# Tuning a nanobody against the toxin RelE

The target is RelE, a bacterial addiction module toxin.

Target sequence: MKVIIKTTKAYEKSIEKLLSEHGRNEMENQIAVDPLNWPVIRGTGGIRKARFSRESIGKRGGGRVCYLYLTIYETIYFLSAYAKNDKEDLSEQDKKKMRKLVEQILEAIGGE

Starting nanobody: QVKLEESGGGSVQAGGSLRLSCAASGHIYRFSIMGWFRQVPGKEREGVARISRRRGSTWYADSVRDRFTISQDNAKNTVYLQMNSLKLEDTAIYYCTLYQLAYYPGPDGLDVWGQGTQVTVSS

The two are predicted to dock like this:
């Protein structure tokens, strides 16, 4: 099954600080093979949070990546990433922001 | 809770036309997309066309571009697929689809599939 991968500018800036290009490719491929593996963050409109290791670049703390998988369109949107130590729990405001991003994606999806 | 009812499938000779309809019953949110997938037995489903409810933006697979037209009647919660210049390779089961996002604090994104309608193109 081929999965289309899309990213945001925010994700692109964040992920380059968290993983090498090789480590990023491995993490994105792991998610693409089984995009339903990580649970949906309740209240976000379908955004999932995955964990990844940063030991390959000498960091002890892990990272987190938030993504949306639109099953019907076989498309993954990588939305944001952060180091574990930078953010432990998502606030209700964070979840509202994420839901708004999903709404924007849905508004745009017919035009591509 | 939302149900999709397709109609308009059938048999047609190559070069002919068919018009598929899909009516949705239940609540359709402003952030929603209706569209069509098709499946040839033994192959994976493929997207055919879709239309966003709010903006009316459309997308078409390359294989159907310029031959198929998707449109919507939001008052009836119905989408239509006008299929012109039909080819043998258009033979498939056509499924209506809906993807939508419930309002906060509702459930996550919801996708719905119709039962499918057979389109058969013969020479």
């Amino acid at each position: 099954m081929k999965v289309i991968i899309k990213t945001t500018k925010a994700y692109e800036k964040s992920i380059e600080k968290l993983l090498s290009e090789h480590g990023r490719n491995e993490m994105e491929n792991q998610i693409a093979v089984d995009p339903l593996n990580w649970p949906v963050i309740r209240g976000t409109g379908g955004i999932r949070k995955a964990r990844f290791s940063r030991e390959s670049i000498g960091k002890r703390g892990g990272g987190r990546v938030c993504y949306l998988y639109l099953t019907i369109y076989e498309t993954i949107y990588f939305l944001s990433a952060y180091a574990k130590n930078d953010k432990e729990d998502l606030s209700e405001q964070d979840k509202k922001k994420m839901r708004k991003l999903v709404e924007q994606i849905l508004e745009a999806i017919g035009g591509e | 809770q939302v149900k999709l009812e397709e109609s308009g499938g059938g048999s047609v000779q190559a070069g002919g036309s068919l018009r598929l309809s899909c009516a949705a019953s239940g609540h359709i949110y402003r952030f929603s997309i209706m569209g069509w997938f098709r499946q040839v037995p033994g192959k994976e489903r493929e997207g055919v066309a879709r239309i966003s409810r709010r903006r009316g933006s459309t997308w078409y697979a390359d294989s159907v571009r310029d031959r198929f037209t998707i449109s919507q009647d939001n008052a009836k919660n119905t989408v239509y697929l006008q299929m012109n210049s039909l080819k043998l390779e258009d033979t498939a089961i056509y499924y209506c689809t809906l993807y939508q996002l419930a309002y906060y604090p509702g459930p996550d994104g919801l996708d719905v599939w119709g039962q499918g309608t057979q389109v058969t193109v013969s020479s």

Each chain is numbered sequentially, without an antibody numbering scheme. All structures and binding outcomes here are computed, and none comes from an experiment.

The starting binder's CDR3 lies across the target, with Y99 against target L70, I72, Y73 and L106, and L101 against target G45, V102 and L106. Its framework residues F37 and W113 also meet target I72. From CDR1 and CDR2, F31, R54 and R55 gather around target E107, near the end of a helix.

## S57Q

Problem: Does S57Q tend to improve or spoil binding?

Solution: Neither, by prediction. In binder CDR2, glutamine rests on target G110 just as serine does. Binder R65 gains a salt bridge to target E112, without evident benefit.

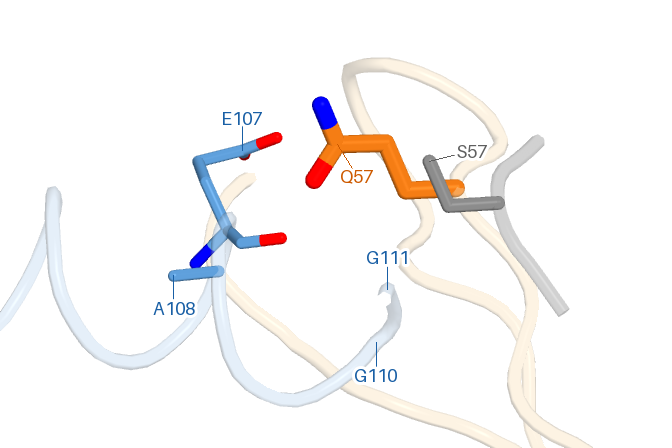
S57Q beside target E107, A108, G110 and G111, with the old side chain gray, the new one orange and the target blue. The close-ups each come from a single predicted structure, whose polar contacts are dashed; only those that persist from model to model count as bonds in the text.

## F31Y

Problem: Is F31Y an upgrade?

Solution: It is more of a predicted sidegrade. Either ring lies against target E103 and E107, so the added hydroxyl seems to contribute little.

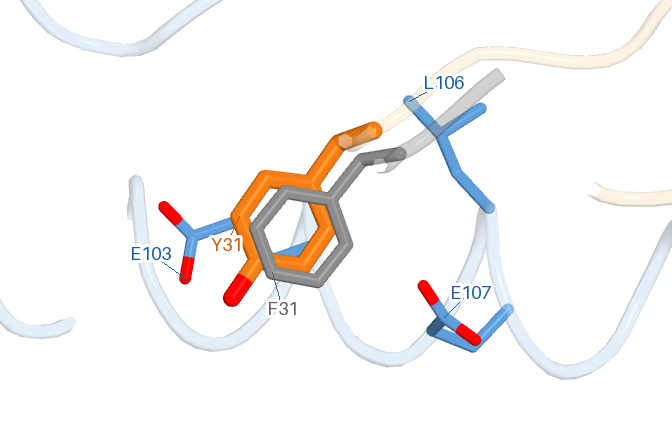
F31Y with target E103, L106 and E107.

## F31Q

Problem: After F31Q, does the binder hold on more or less tightly?

Solution: Modelled binding looks unchanged. Glutamine keeps target E103 but leaves E107, which also loses its salt bridge with binder R54. Binder Y99 gains a hydrogen bond to the backbone of target Y69, perhaps compensating.

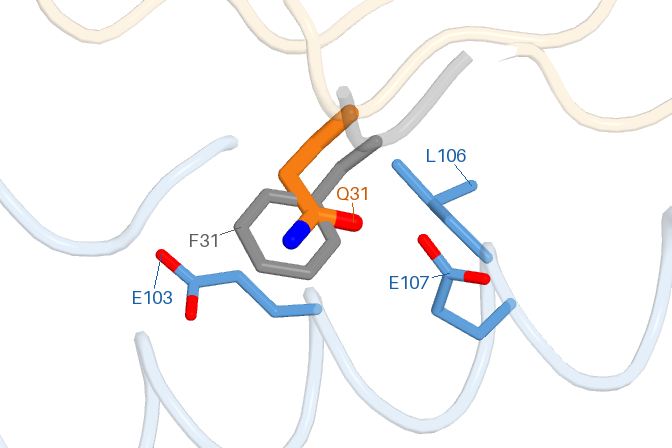
F31Q with target E103, L106 and E107.

## L101S

Problem: Is the L101S design a stronger binder than the best design so far?

Solution: No, it is predicted to be far weaker. Leucine sits against target G45, V102 and L106, while the serine design has no reliable placement. Serine is probably too small and polar for this hydrophobic patch.

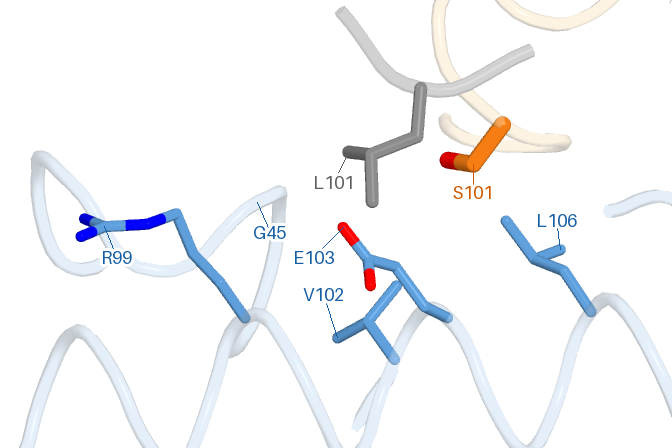
L101S with target G45, R99, V102, E103 and L106.

## Y103D

Problem: Which binds more tightly, the Y103D design or the best design so far?

Solution: The Y103D design, by prediction. Both tyrosine and aspartate only graze target R99, so contacts do not explain the gain, though a negative charge near that arginine may help. The mutation is carried forward as the best design so far.

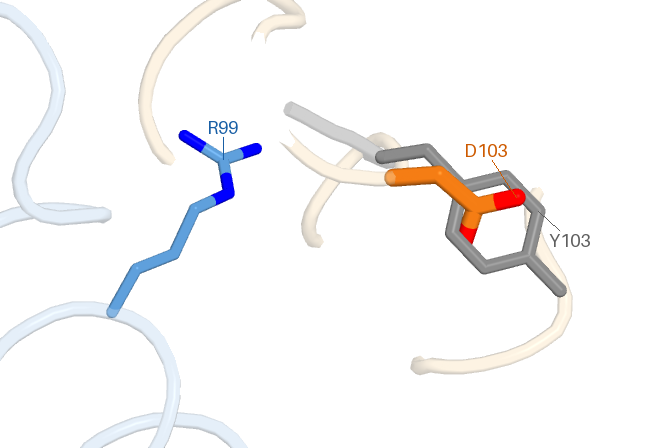
Y103D beside target R99.

## A102S

Problem: Pick the word for binding with A102S: stronger or weaker?

Solution: Weaker, as computed. The alanine's backbone hydrogen-bonds to target R99, whereas the serine's pairs with the backbone of target G45 and G46. Binder R55 also loses its salt bridge to target E107. Serine may draw CDR3 into a poorer position.

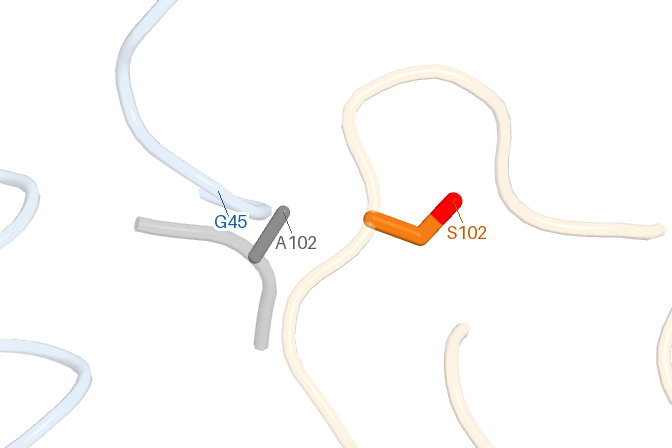
A102S near target G45, with the old binder laid onto the new pose.

## G109S

Problem: Does G109S help or harm binding?

Solution: Neither is expected. Binder G109 brushes target G45, and serine brushes G45 and G46, probably too lightly to matter.

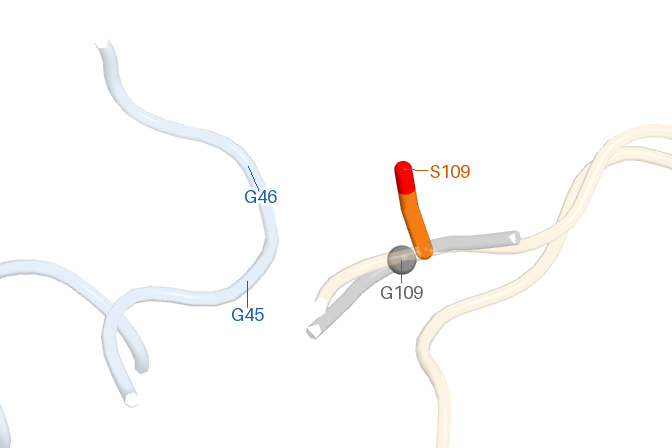
G109S with target G45 and G46.

## F31H

Problem: Does F31H count as an upgrade?

Solution: No, the prediction is about level. Histidine stays against target E103 and trades packing on E107 for a hydrogen bond. Binder W59 gains a backbone hydrogen bond to target G110 and contact with E112, but binder R55 loses its salt bridge to target E107. These changes may cancel.

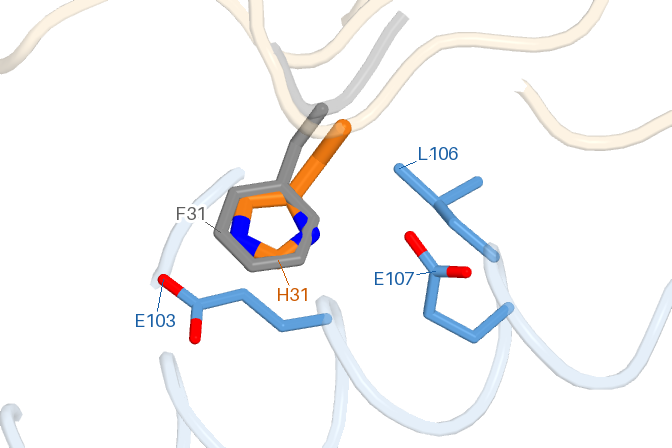
F31H with target E103, L106 and E107.

## P107I

Problem: Does P107I tighten or loosen the binder's grip?

Solution: Apparently neither, in the model. This CDR3 position has no lasting contact with the target as either proline or isoleucine.

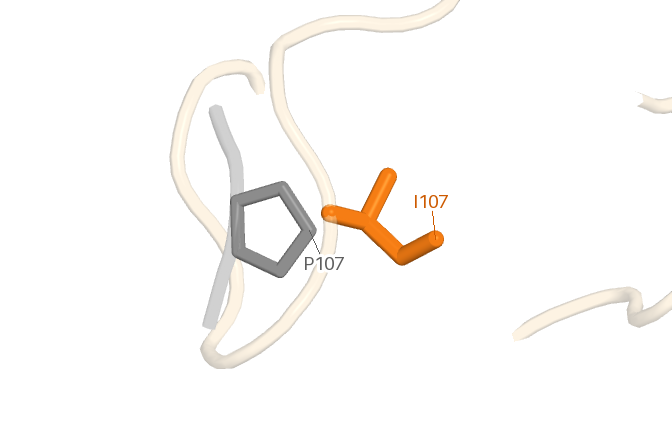
P107I, with the old binder laid onto the new pose and no target residue close enough to draw.

## S57E

Problem: Does the S57E design bind more strongly than the best design so far?

Solution: No, it is computed to be weaker. Serine here grazes target I109, while glutamate rests on target G110, and binder W59 gains a backbone hydrogen bond there. Since neutral glutamine was tolerated earlier, the likely cost is negative charge near target E107 and E112.

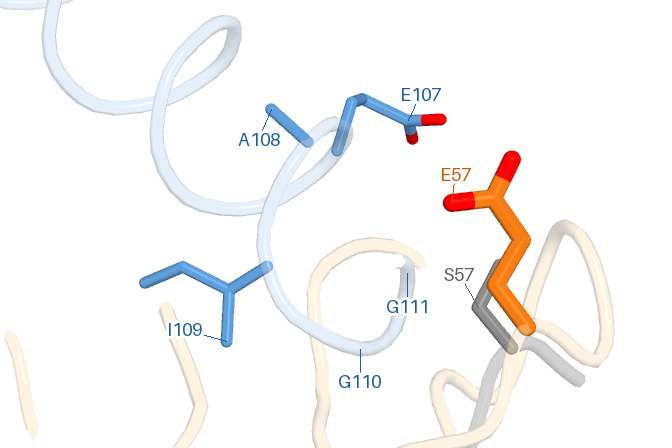
S57E beside target E107 through G111.

## Y99F

Problem: Compare the Y99F design with the best design so far: which binds more tightly?

Solution: The best design so far, by a wide predicted margin. Tyrosine nestles against target L70, I72 and L106, but phenylalanine yields no dependable pose. Only the hydroxyl differs, so it may supply a polar anchor, like the bond to the backbone of target Y69 seen with F31Q.

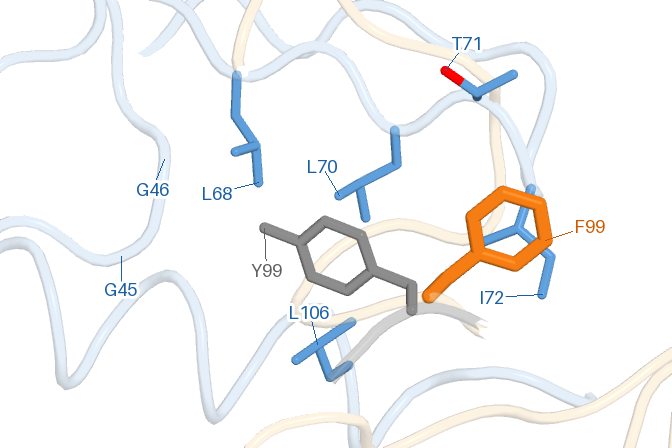
Y99F laid onto the earlier pose, near target L70, I72 and L106.

## G35A

Problem: Stronger or weaker: which describes binding with G35A?

Solution: Far weaker, by prediction. Binder G35 makes no steady target contact, yet alanine leaves the complex without a convincing arrangement. Even a methyl group may crowd the neighbors that form the binding face.

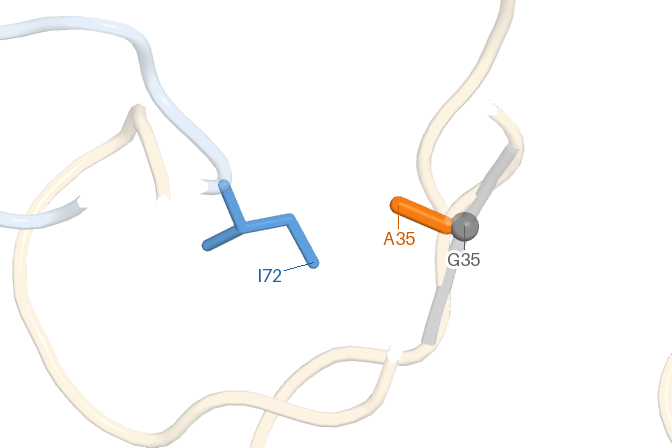
G35A laid onto the earlier pose, near target I72.

## R50G

Problem: Is R50G likely to improve or spoil binding?

Solution: It is predicted to spoil it. Arginine lies along target Y73 and I109, whereas glycine only skims target I72. Binder W59 reaches target Y73 and binder Y104 hydrogen-bonds to target E92, but binder F37 leaves target I72. Removing the long side chain probably leaves a gap.

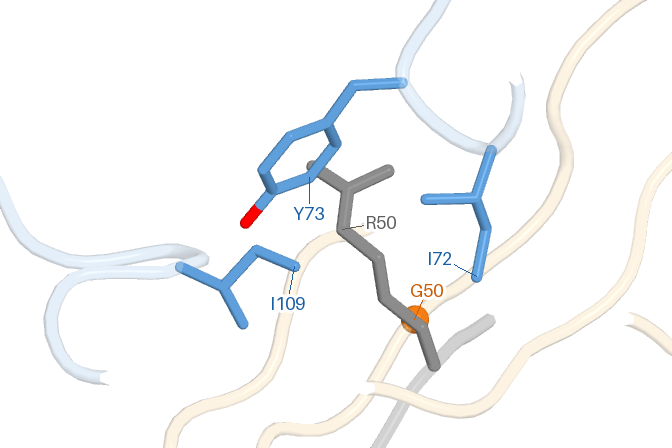
R50G with target I72, Y73 and I109.

## D103M

Problem: Is D103M a step up?

Solution: No, it is a predicted downgrade. Aspartate lightly touches target R99, while methionine makes no steady contact and the pose shifts. This fits the idea that negative charge helps here.

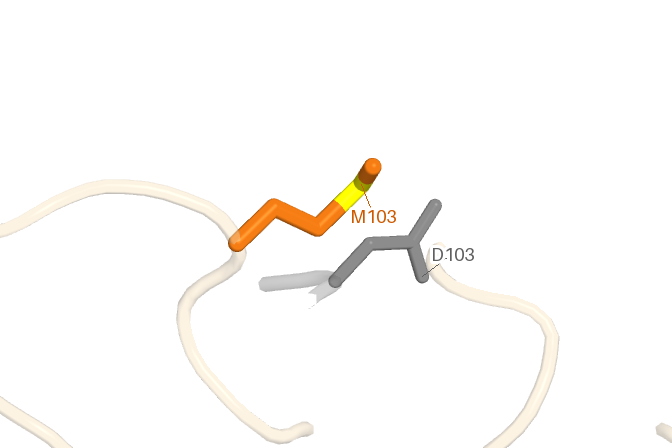
D103M, with no target residue close enough to draw.

## R50I

Problem: With R50I, does the binder hold the target more or less firmly?

Solution: Less firmly, the model suggests. Isoleucine keeps target Y73 and I109 and adds I72. Binder F37, S57 and W59 also gain contacts, though binder I33 loses target Y73. With glycine also weaker, arginine's reach or charge seems to matter more than extra packing.

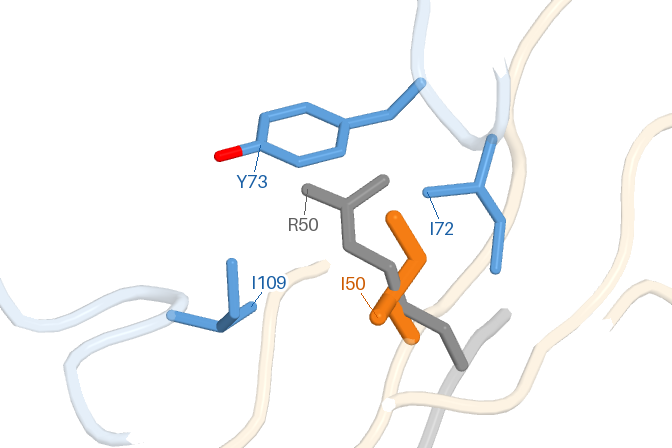
R50I with target I72, Y73 and I109.

## G35L

Problem: Is the G35L design stronger than the best design so far?

Solution: No, it is expected to bind far more weakly. Glycine has no steady target contact, and leucine, like alanine, gives no trustworthy pose. There appears to be no room for a side chain.

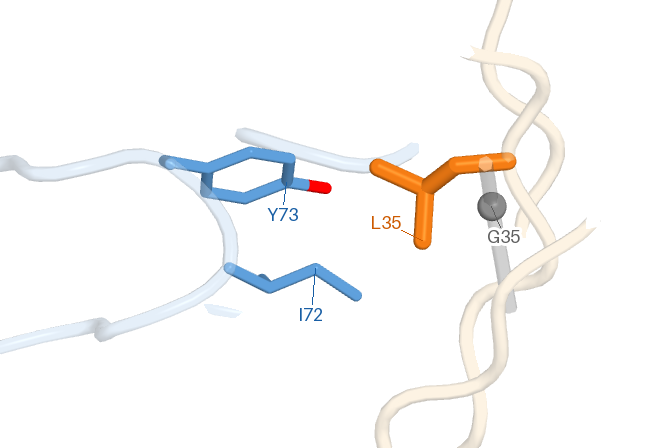
G35L laid onto the earlier pose, near target I72 and Y73.

## S52N

Problem: Between the S52N design and the best design so far, which binds more tightly?

Solution: The best design so far, and the computed gap is large. Serine in CDR2 tucks against target I109, while the asparagine design cannot be placed with confidence. The bulkier amide may not fit.

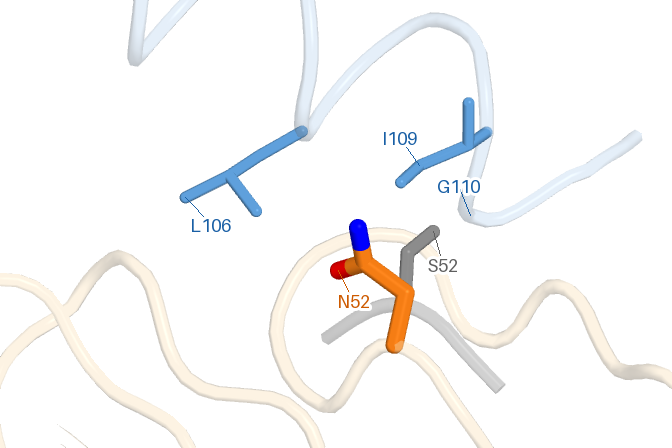
S52N laid onto the earlier pose, near target L106, I109 and G110.

## F31L

Problem: Would you call binding with F31L stronger or weaker?

Solution: Weaker, as modelled, although leucine keeps target E103 and E107 and adds L106, and binder D108 gains a salt bridge to target R99. The contacts do not explain the loss. Every tolerated residue here has a ring or polar group, which may suit the glutamates better.

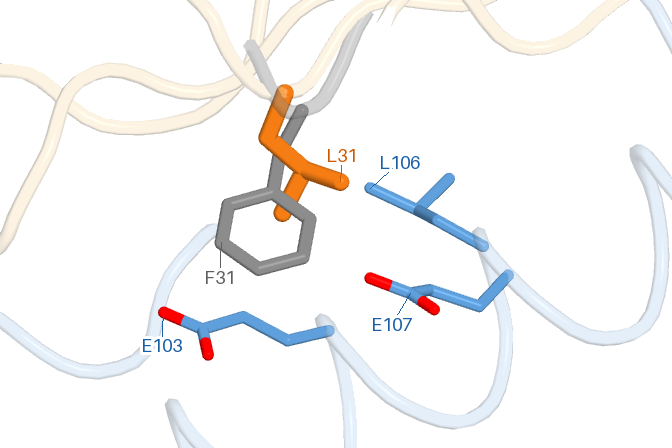
F31L with target E103, L106 and E107.

## D108G

Problem: Does D108G tend to improve or spoil binding?

Solution: It is predicted to improve it. Aspartate presses against target V40, whereas glycine just brushes target G45 and G46. Removing a charge from beside a hydrophobic residue, or freeing the backbone, may let CDR3 settle better. The mutation is kept.

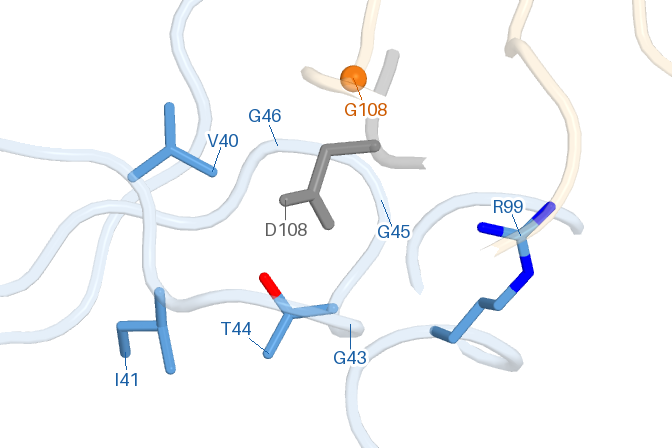
D108G beside target V40, G43, G45, G46 and R99.

## The resulting design and what RelE wants

The best design overall is Y103D/D108G. It is predicted to bind far better than the start, with moderate confidence in the modelled interface.

Final sequence: QVKLEESGGGSVQAGGSLRLSCAASGHIYRFSIMGWFRQVPGKEREGVARISRRRGSTWYADSVRDRFTISQDNAKNTVYLQMNSLKLEDTAIYYCTLYQLADYPGPGGLDVWGQGTQVTVSS

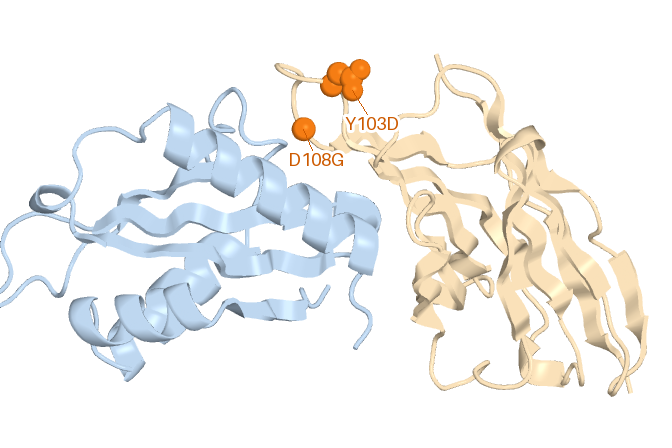
The whole final complex, with the target pale blue, the binder pale orange and side chains that differ from the start as orange spheres.

The predictions favor covering the target's hydrophobic L70, I72, Y73, V102 and L106 with binder Y99, hydroxyl included, and L101. Around target Y73 and I109, they favor a long arginine at binder position 50 and a small serine at 52, while binder R54 and R55 form salt bridges with target E107. In CDR3, they prefer alanine at 102, aspartate at 103 near target R99, and glycine at 108 beside the target's G45 loop.

Binder positions 107 and 109 tolerate the changes tried, and 31 accepts the aromatic or polar residues tested. The predictions argue against leucine at binder position 31, glutamate at 57 and, most strongly, adding a side chain at 35, enlarging S52, removing the Y99 hydroxyl or making L101 small and polar.